Editing a nanobody against a DUF3617 family protein

The target was a DUF3617 family protein from a Verrucomicrobiota bacterium.

Target sequence: MNLNPGYIWKRGWAVLVLCMLALGSASARAGDFKFEAQLVWATDDEKSPDNKHKPVDEETRKVFENLPLKWKHFFEVKRETSTVSKGGSKKMAMSERCSIEIRHIEGQKFEVTLFGSKDKVCSKQTQTLEKGKSLVVGGNAPNKTAWLVVLKRIE

Starting nanobody, numbered sequentially rather than by an antibody scheme: QVQLVESGGGLVQAGGSLRLSCAASGRTFGISMTAWFRQAPGKEREFVAAVHSSGSTNYADSVKGRFTISRDNAKNTVFLQMNSLKPEDTAVYYCAAIRYRQTPNFITIEIYWGQGTQVTVSS

Predicted structure:
């Protein structure tokens, strides 16, 4: 079962819209934390295999281009927003083979866990995530590519 | 973990100069790069300049030759000297500090933003 982000996402956007509408009545509580997660495909190819994928935004692209990363091009595959309660946790399935979980520990401190295929833990780390801070986690994939999750605390 | 405070913005006439400062505090060791971005009203935030821990620099084409980024390691401060300012340089300027770590199995990038400082260039 080979992961090909392009073919998965052509039909998934309609389902995601419906799921978000079904979940959209939930209100954030005072003291809840809001996160945005972006699944990013990193590659040396100038174009995504799926021509509907968009390059990452200018801010993100310039941060990546100015670091000694192995890849030259970055494409946004999926974007999802979620809320984490105080003392709670939330796991976001970014693809069939990539999930990210955010667990609130105390204050602005969170445990961030990156899962690969079959929920294998690829990375677990504790980070202080203030409003506006971004954290990127990810790992190598076949053919000199990588999956990155750009996690930003927005509230 | 890392707090950034920008200063030095203000109002200046076209052709003038300003010097922006980005002071970093907290856990500042291991910062790989500090960069300036700017955002004009109605536009996306755009890259201006970066300085790496190695000392190497990079600039957006629109500011090359006019802007200079530099670092004072003793004060944990990065500067942006802006000369020959034009009205199109008007924007909120944001400082970003980046800590980068890679192992054979995974990569982590921490991105810290300042609150921004307004630069206004009048004609």
């Amino acid at each position: 079962m080979n992961l090909n982000p392009g073919y998965i996402w052509k039909r998934g956007w309609a389902v995601l819209v419906l799921c978000m509408l079904a979940l959209g009545s939930a209100s954030a509580r005072a003291g809840d934390f809001k996160f945005e997660a972006q699944l990013v495909w990193a590659t040396d190819d100038e174009k995504s295999p799926d021509n509907k994928h968009k390059p990452v935004d200018e801010e993100t692209r310039k941060v990546f281009e100015n670091l000694p990363l192995k890849w030259k091009h970055f494409f946004e595959v999926k974007r999802e927003t979620s809320t984490v309660s105080k003392g709670g946790s939330k796991k976001m399935a970014m693809s069939e083979r990539c999930s990210i979980e955010i667990r609130h520990i105390e204050g602005q401190k969170f445990e961030v866990t990156l899962f690969g295929s079959k929920d294998k833990v690829c990375s677990k780390q504790t980070q202080t995530l203030e409003k506006g801070k971004s954290l990127v986690v990810g790992g190598n994939a076949p053919n000199k590519t990588a999956w990155l999750v750009v996690l930003k605390r927005i509230e | 973990q890392v707090q950034l405070v920008e200063s030095g913005g203000g109002l200046v006439q076209a052709g003038g100069s300003l010097r922006l400062s980005c002071a970093a505090s907290g856990r500042t060791f291991g910062i790989s790069m500090t960069a300036w971005f700017r955002q004009a009203p109605g536009k996306e935030r755009e890259f201006v300049a970066a300085v790496h821990s190695s000392g190497s620099t990079n600039y957006a084409d629109s500011v090359k030759g006019r802007f200079t980024i530099s670092r004072d390691n003793a004060k944990n401060t990065v500067f942006l000297q802006m000369n020959s300012l034009k009205p199109e340089d008007t924007a909120v300027y944001y400082c970003a500090a980046i800590r980068y770590r890679q192992t054979p199995n995974f990569i982590t990038i921490e991105i810290y933003w300042g609150q921004g400082t307004q630069v206004t260039v009048s004609s």

Every structure and binding outcome here was predicted by computation, and none was measured.

Step 1 applied M33N + P104K + I111F to the starting nanobody, the initial baseline. Binder M33 in CDR1 rested against target N66. In CDR3, the P104 backbone hydrogen-bonded to target N140, while I111 touched target V63 and paired backbones with S134. The combination was predicted to weaken binding sharply. No reliable bound arrangement emerged, so the damage could not be traced to one edit.

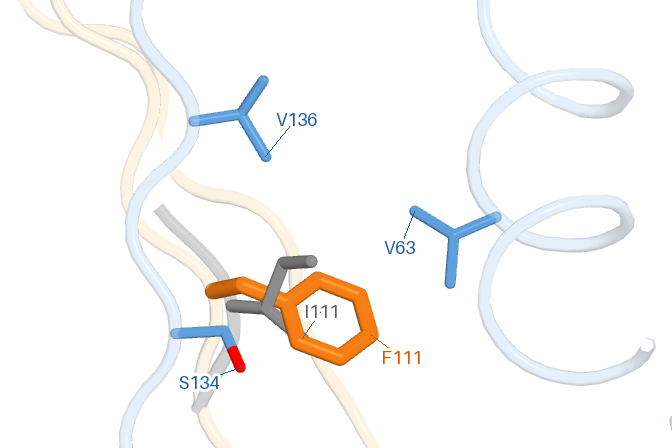
I111F overlaid on the baseline pose near target V63, S134 and V136, with the old side chain gray, the new one orange and target residues blue. Only one of the repeated predictions is pictured each time, with dashes for its possible hydrogen bonds; a bond that most other predictions lack is treated as absent in the text.

Step 2 was H52N + Y100E. Binder H52 in CDR2 touched target N66 and hydrogen-bonded to its backbone, and Y100 in CDR3 covered the target loop at L67, P68 and L69. Predicted binding weakened greatly, and the complex became uncertain. Putting a carboxylate against that hydrophobic loop was a plausible cause, though H52N may have contributed.

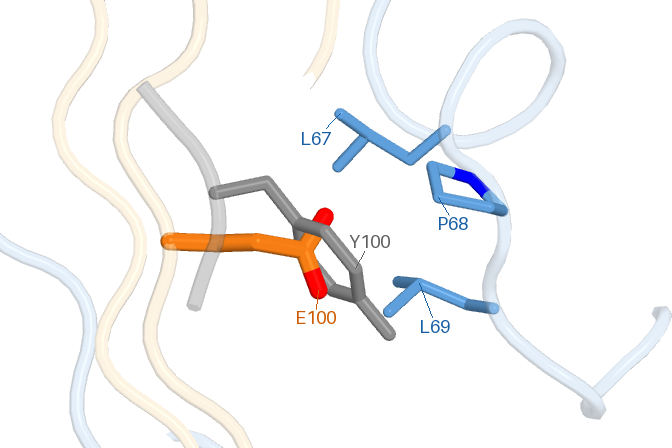
Y100E beside target L67, P68 and L69.

Step 3, M33S + H52Y, changed two binder residues that met target N66 at the end of a helix. The pair was predicted to weaken binding severely, leaving no trustworthy pose. Serine may have offered too little nonpolar surface, or tyrosine may have crowded the site.

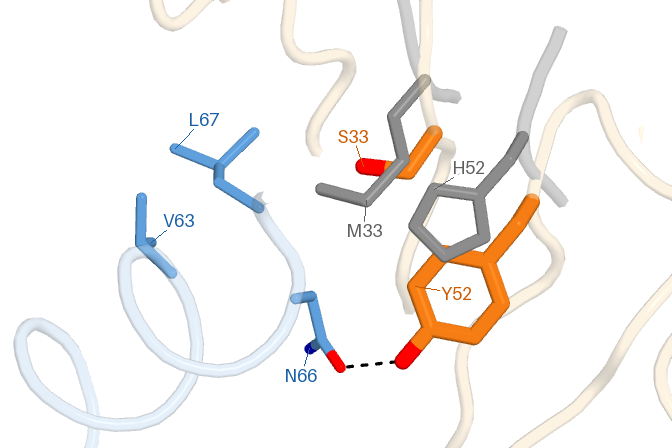
M33S and H52Y near target V63, N66 and L67.

Step 4 tried N58D + Y112E. Binder N58 in CDR2 hydrogen-bonded to target N66, and Y112 in CDR3 lay against target K133 and hydrogen-bonded to it. These edits were predicted to strengthen binding, and both entered the baseline. D58 kept the bond to N66, while E112 formed a salt bridge with K133. Matching the lysine with an acid probably helped, although the edits were not tested separately.

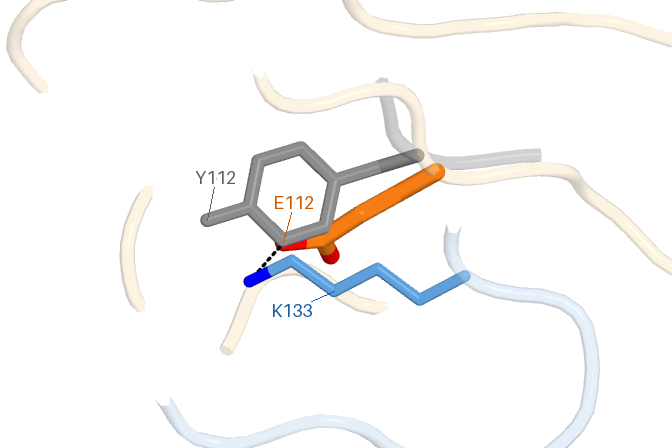
Y112E beside target K133.

Step 5 made Y100L + I107V in CDR3. Binder Y100 covered target L67, P68 and L69 and now also hydrogen-bonded to the P68 backbone, while I107 paired backbones with target G138. Predicted binding strengthened, and both edits were carried forward. L100 gave up the hydrogen bond but still covered the loop, and V107 kept its pairing and reached target W71. Binder Q102 took up a bond to the P68 backbone and touched K70, though binder F106 left target S123. The smaller hydrophobic side chains may have let CDR3 settle closer to the loop.

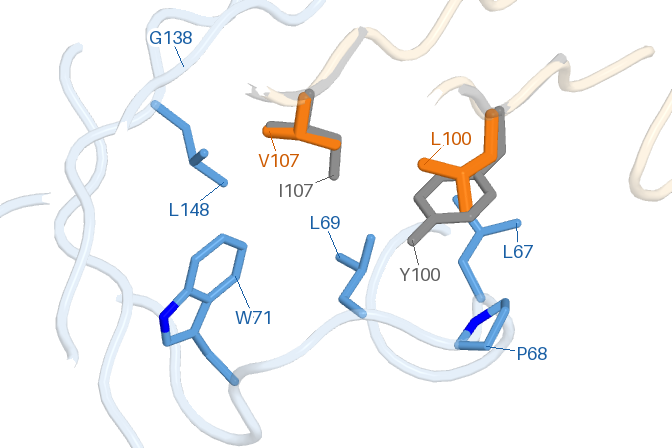
I107V and Y100L with target L67, P68, L69, W71 and G138.

Step 6 combined M33L + R101Q + F106L. Binder M33 lay against target N66 and L67, R101 had no lasting target contact, and F106 only grazed target G138 and G139. Together they were predicted to strengthen binding, so all three joined the baseline. L33 kept methionine's partners, Q101 still made no consistent contact, and L106 settled against target S123. Binder D58 gained a salt bridge to target K62 and binder F47 reached target E58, while binder H52 lost N66 and Q102 lost K70. Better fit, or less positive charge near a lysine-rich surface, could have explained the gain.

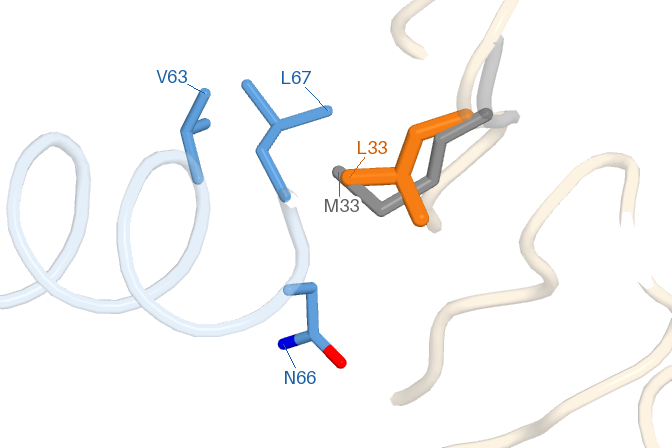
M33L beside target V63, N66 and L67.

Step 7 was E110L + E112D. Both binder glutamates formed salt bridges with target K133, and E110 also touched target Q127. Predicted binding stayed about the same, and the baseline was retained. D112 preserved its bridge, while L110 lay against Q127, K133 and L135, and binder R99 came close to the like-charged K133. Added hydrophobic contact perhaps offset the lost bridge at position 110.

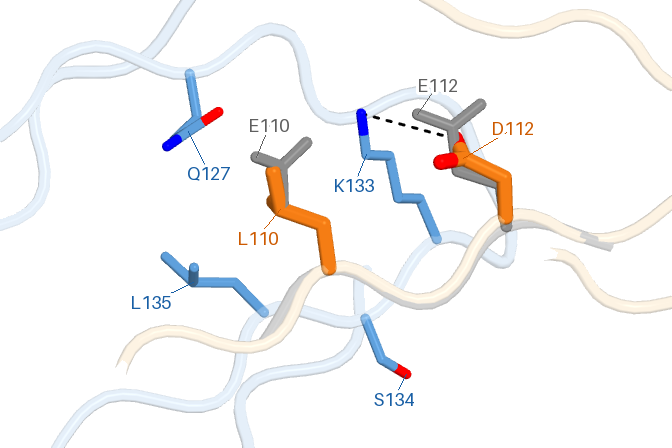
E110L and E112D with target Q127, K133, S134 and L135.

Step 8 introduced T108D + I109Q. Binder T108 hydrogen-bonded to target Q125. Binder I109 nestled among target F64, L67, L69 and V136 and paired backbones with V136. The edits were predicted to weaken binding drastically, and no dependable complex formed. A polar amide probably suited that oily pocket poorly, though losing threonine, which favors strands, could also have hurt.

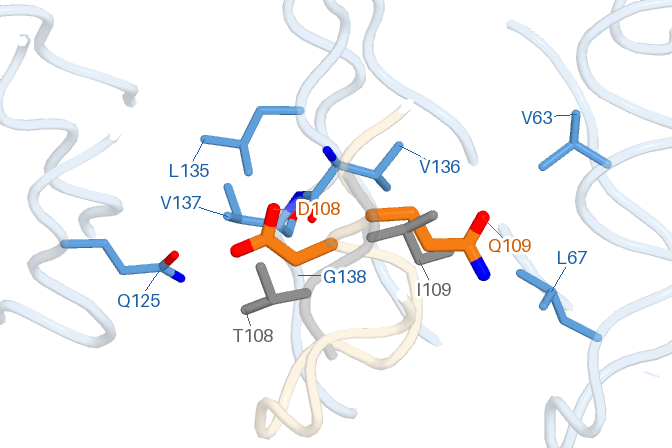
I109Q and T108D overlaid on the baseline pose near target L67, Q125 and V136.

Step 9 paired S32T + I109R. Binder S32 in CDR1 only brushed target L67, whereas I109 filled the pocket beside it. Predicted binding weakened by a wide margin, with no settled pose. Arginine was the likelier cause, since it would have brought a long, charged side chain into nonpolar surroundings.

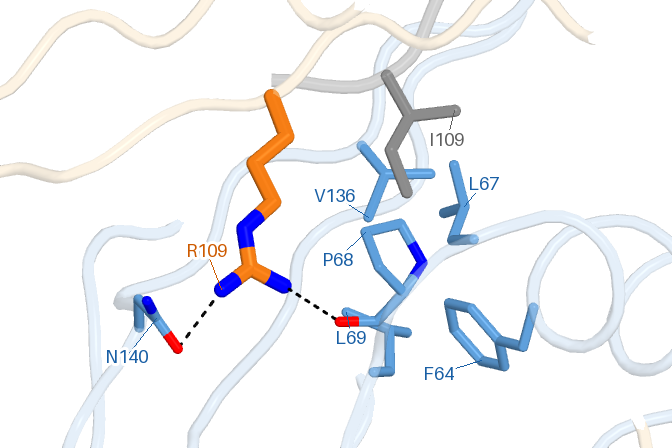
I109R among target F64, L67, L69 and V136.

Step 10 was D58G + N105P + I109D. Binder D58 bridged to target K62 and hydrogen-bonded to N66, N105 skimmed target G138 through N140, and I109 occupied the hydrophobic pocket. This set was predicted to weaken binding heavily, and its placement was unresolved. Each edit carried a plausible cost: glycine removed polar contacts, proline constrained the CDR3 backbone, and aspartate would have buried a charge.

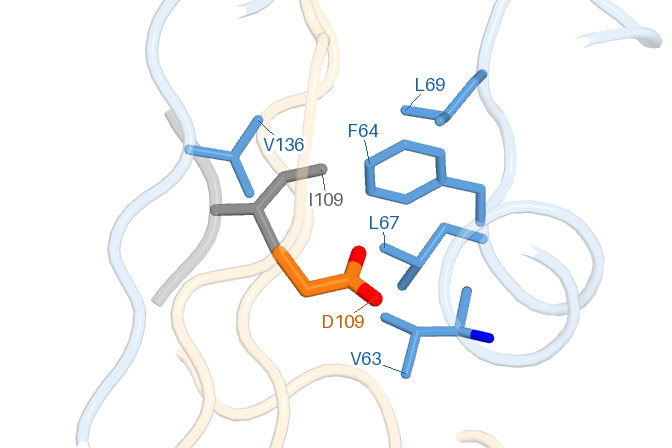
I109D overlaid on the baseline pose near target F64, L67, L69 and V136.

Step 11 tried D58E + I111F. Binder D58 held target K62 and N66, while I111 sat against target V63 and S134. The result was a large predicted weakening of binding. E58 on the binder still touched N66 but lost the salt bridge and hydrogen bond, and binder F47 lost the target's E58. F111 kept the backbone pairing with S134 and added contact with target F64 and V136. Glutamate may have been too long for aspartate's geometry, and the ring may have crowded its site despite touching more of it.

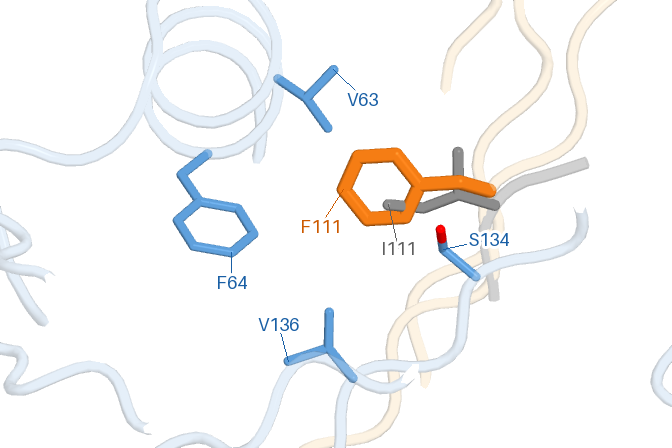
I111F with target V63, F64, S134 and V136.

Step 12 made L33K + P104E + E112R. Binder L33 touched target N66 and L67, the P104 backbone bonded to target K70 and N140, and E112 bridged to target K133. These changes were predicted to weaken binding substantially. K33 hydrogen-bonded to the target backbone at K62, V63 and E65, E104 kept only the N140 bond, and R112 bridged to target E130 instead of K133. Binder L100 also lost target L67. The new polar bonds apparently did not repay the disrupted contacts and the cost of placing a charge beside target V63 and L67.

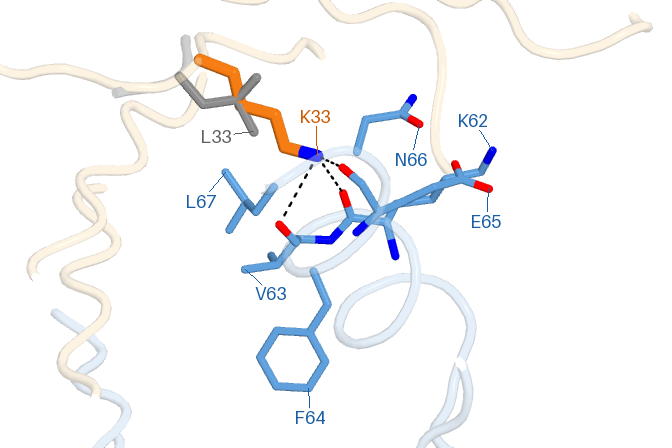
L33K with target K62, V63, E65, N66 and L67.

Step 13 was P104Y + V107S. Binder P104 made backbone bonds to target K70 and N140, and V107 leaned on target W71 while pairing with G138. Binding was predicted to weaken markedly, and no credible pose remained. Proline may have held CDR3 in shape, and serine would have been a poor substitute for valine against tryptophan.

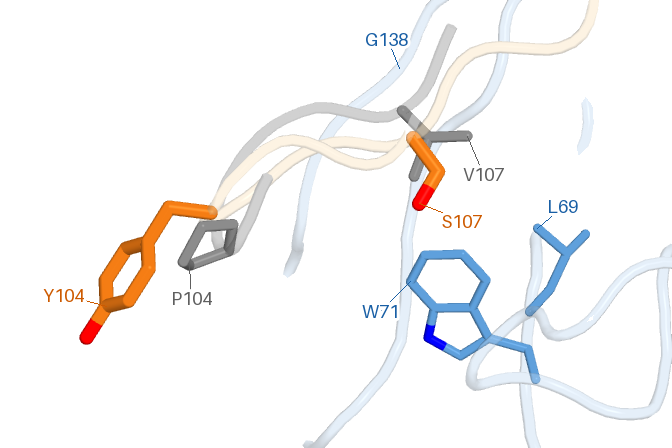
V107S and P104Y overlaid on the baseline pose near target L69, W71 and G138.

Step 14 tested L33F + E110Q. Binder L33 lay against target N66 and L67, and E110 touched target Q127 and bridged to K133. The pair was predicted to weaken binding. F33 additionally reached target V63, while Q110 hydrogen-bonded to Q127 but lost K133. Binder H52 regained target N66, but D58 lost its bridge to target K62, and binder E46 approached the like-charged target E58. The ring may have shifted the fit along the helix, and glutamine lacked the hydrophobic contact that leucine had offered at 110.

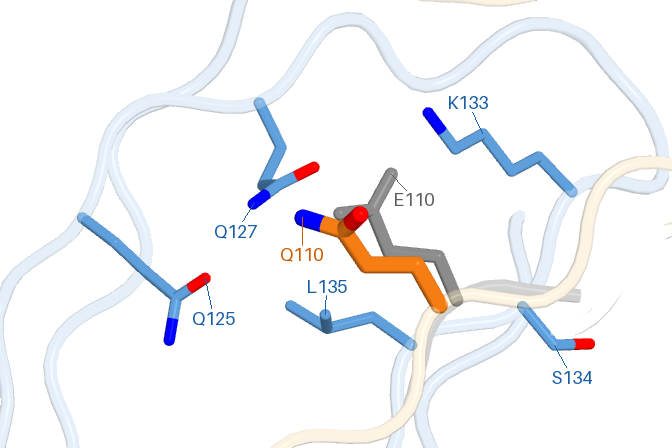
E110Q with target Q127, K133, S134 and L135.

Step 15 combined L106F + I109N. Binder L106 touched target S123, and I109 sat among target F64, L67, L69 and V136. Predicted binding weakened steeply, without a convincing complex. Earlier baselines had accommodated F106, which pointed to the polar asparagine in the pocket as the main problem.

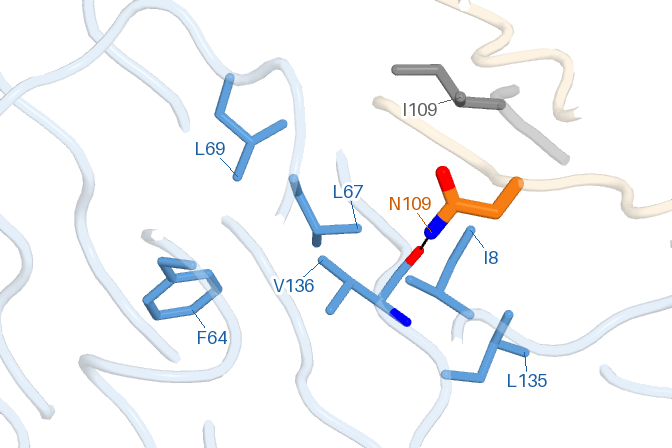
I109N among target F64, L67, L69 and V136.

Step 16 applied I98V + L100T + E110V in CDR3. Binder I98 touched target V63 and L67, L100 covered target L67 through L69, and E110 engaged target Q127 and K133. The trio was predicted to weaken binding considerably. V98 kept its partners, but T100 only grazed L67, and V110 made just glancing contacts. Binder F37 also lost target K62, and D58 neared the like-charged target E65. The side chains at 100 and 110 were probably too short to reach the target properly.

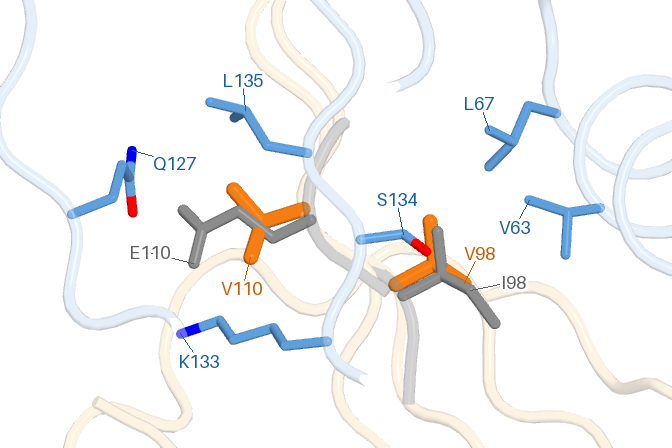
E110V and I98V with target V63, L67, Q127 and K133.

Step 17 was D58Y + N105L. Binder D58 bridged to target K62 and hydrogen-bonded to N66, while N105 lightly touched target G138 through N140. The edits were predicted to weaken binding. Y58 rested against N66 without either polar interaction, and binder F47 lost target E58. L105 gained a backbone hydrogen bond with target N140, which seemingly could not make up for those losses.

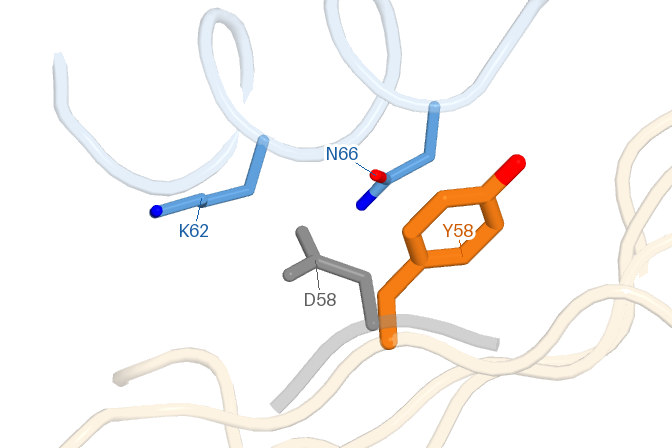
D58Y beside target K62 and N66.

The best design overall was the baseline from step 6, carrying M33L + N58D + Y100L + R101Q + F106L + I107V + Y112E. It had a confidently modelled interface and was predicted to bind far more strongly than the start.

Final sequence: QVQLVESGGGLVQAGGSLRLSCAASGRTFGISLTAWFRQAPGKEREFVAAVHSSGSTDYADSVKGRFTISRDNAKNTVFLQMNSLKPEDTAVYYCAAIRLQQTPNLVTIEIEWGQGTQVTVSS

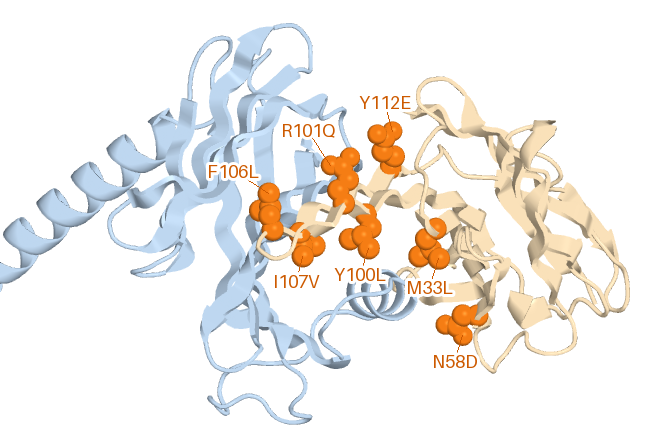
The whole final complex, with the target pale blue, the binder pale orange and side chains that differ from the start as orange spheres.

For this target, the predictions favored a CDR3 running along the target strand, with binder V107, I109 and I111 pairing backbones with target G138, V136 and S134. Their side chains met a hydrophobic surface formed by target V63, F64, L67, L69, W71 and V136. Medium-sized aliphatic residues suited it, as did binder L33, I98 and L100 around target L67. Binder F37, F47 and W113 covered the target helix, and P104 supported backbone bonds at the edge.

Around that core, the predictions favored acids facing the target's lysines: aspartate at binder 58 for K62 and N66, and glutamate or aspartate at 112 for K133. Position 110 accepted glutamate or, alongside D112, leucine.

The clearest thing to avoid was a polar or charged residue at binder 109, since every such variant lost its predicted pose. Designs with polar residues at 33, 100 or 107, phenylalanine at 33 or 111, or a replacement for D58 were also predicted to bind more weakly. All of these came with other edits, so the recurring patterns were firmer guidance than any single substitution.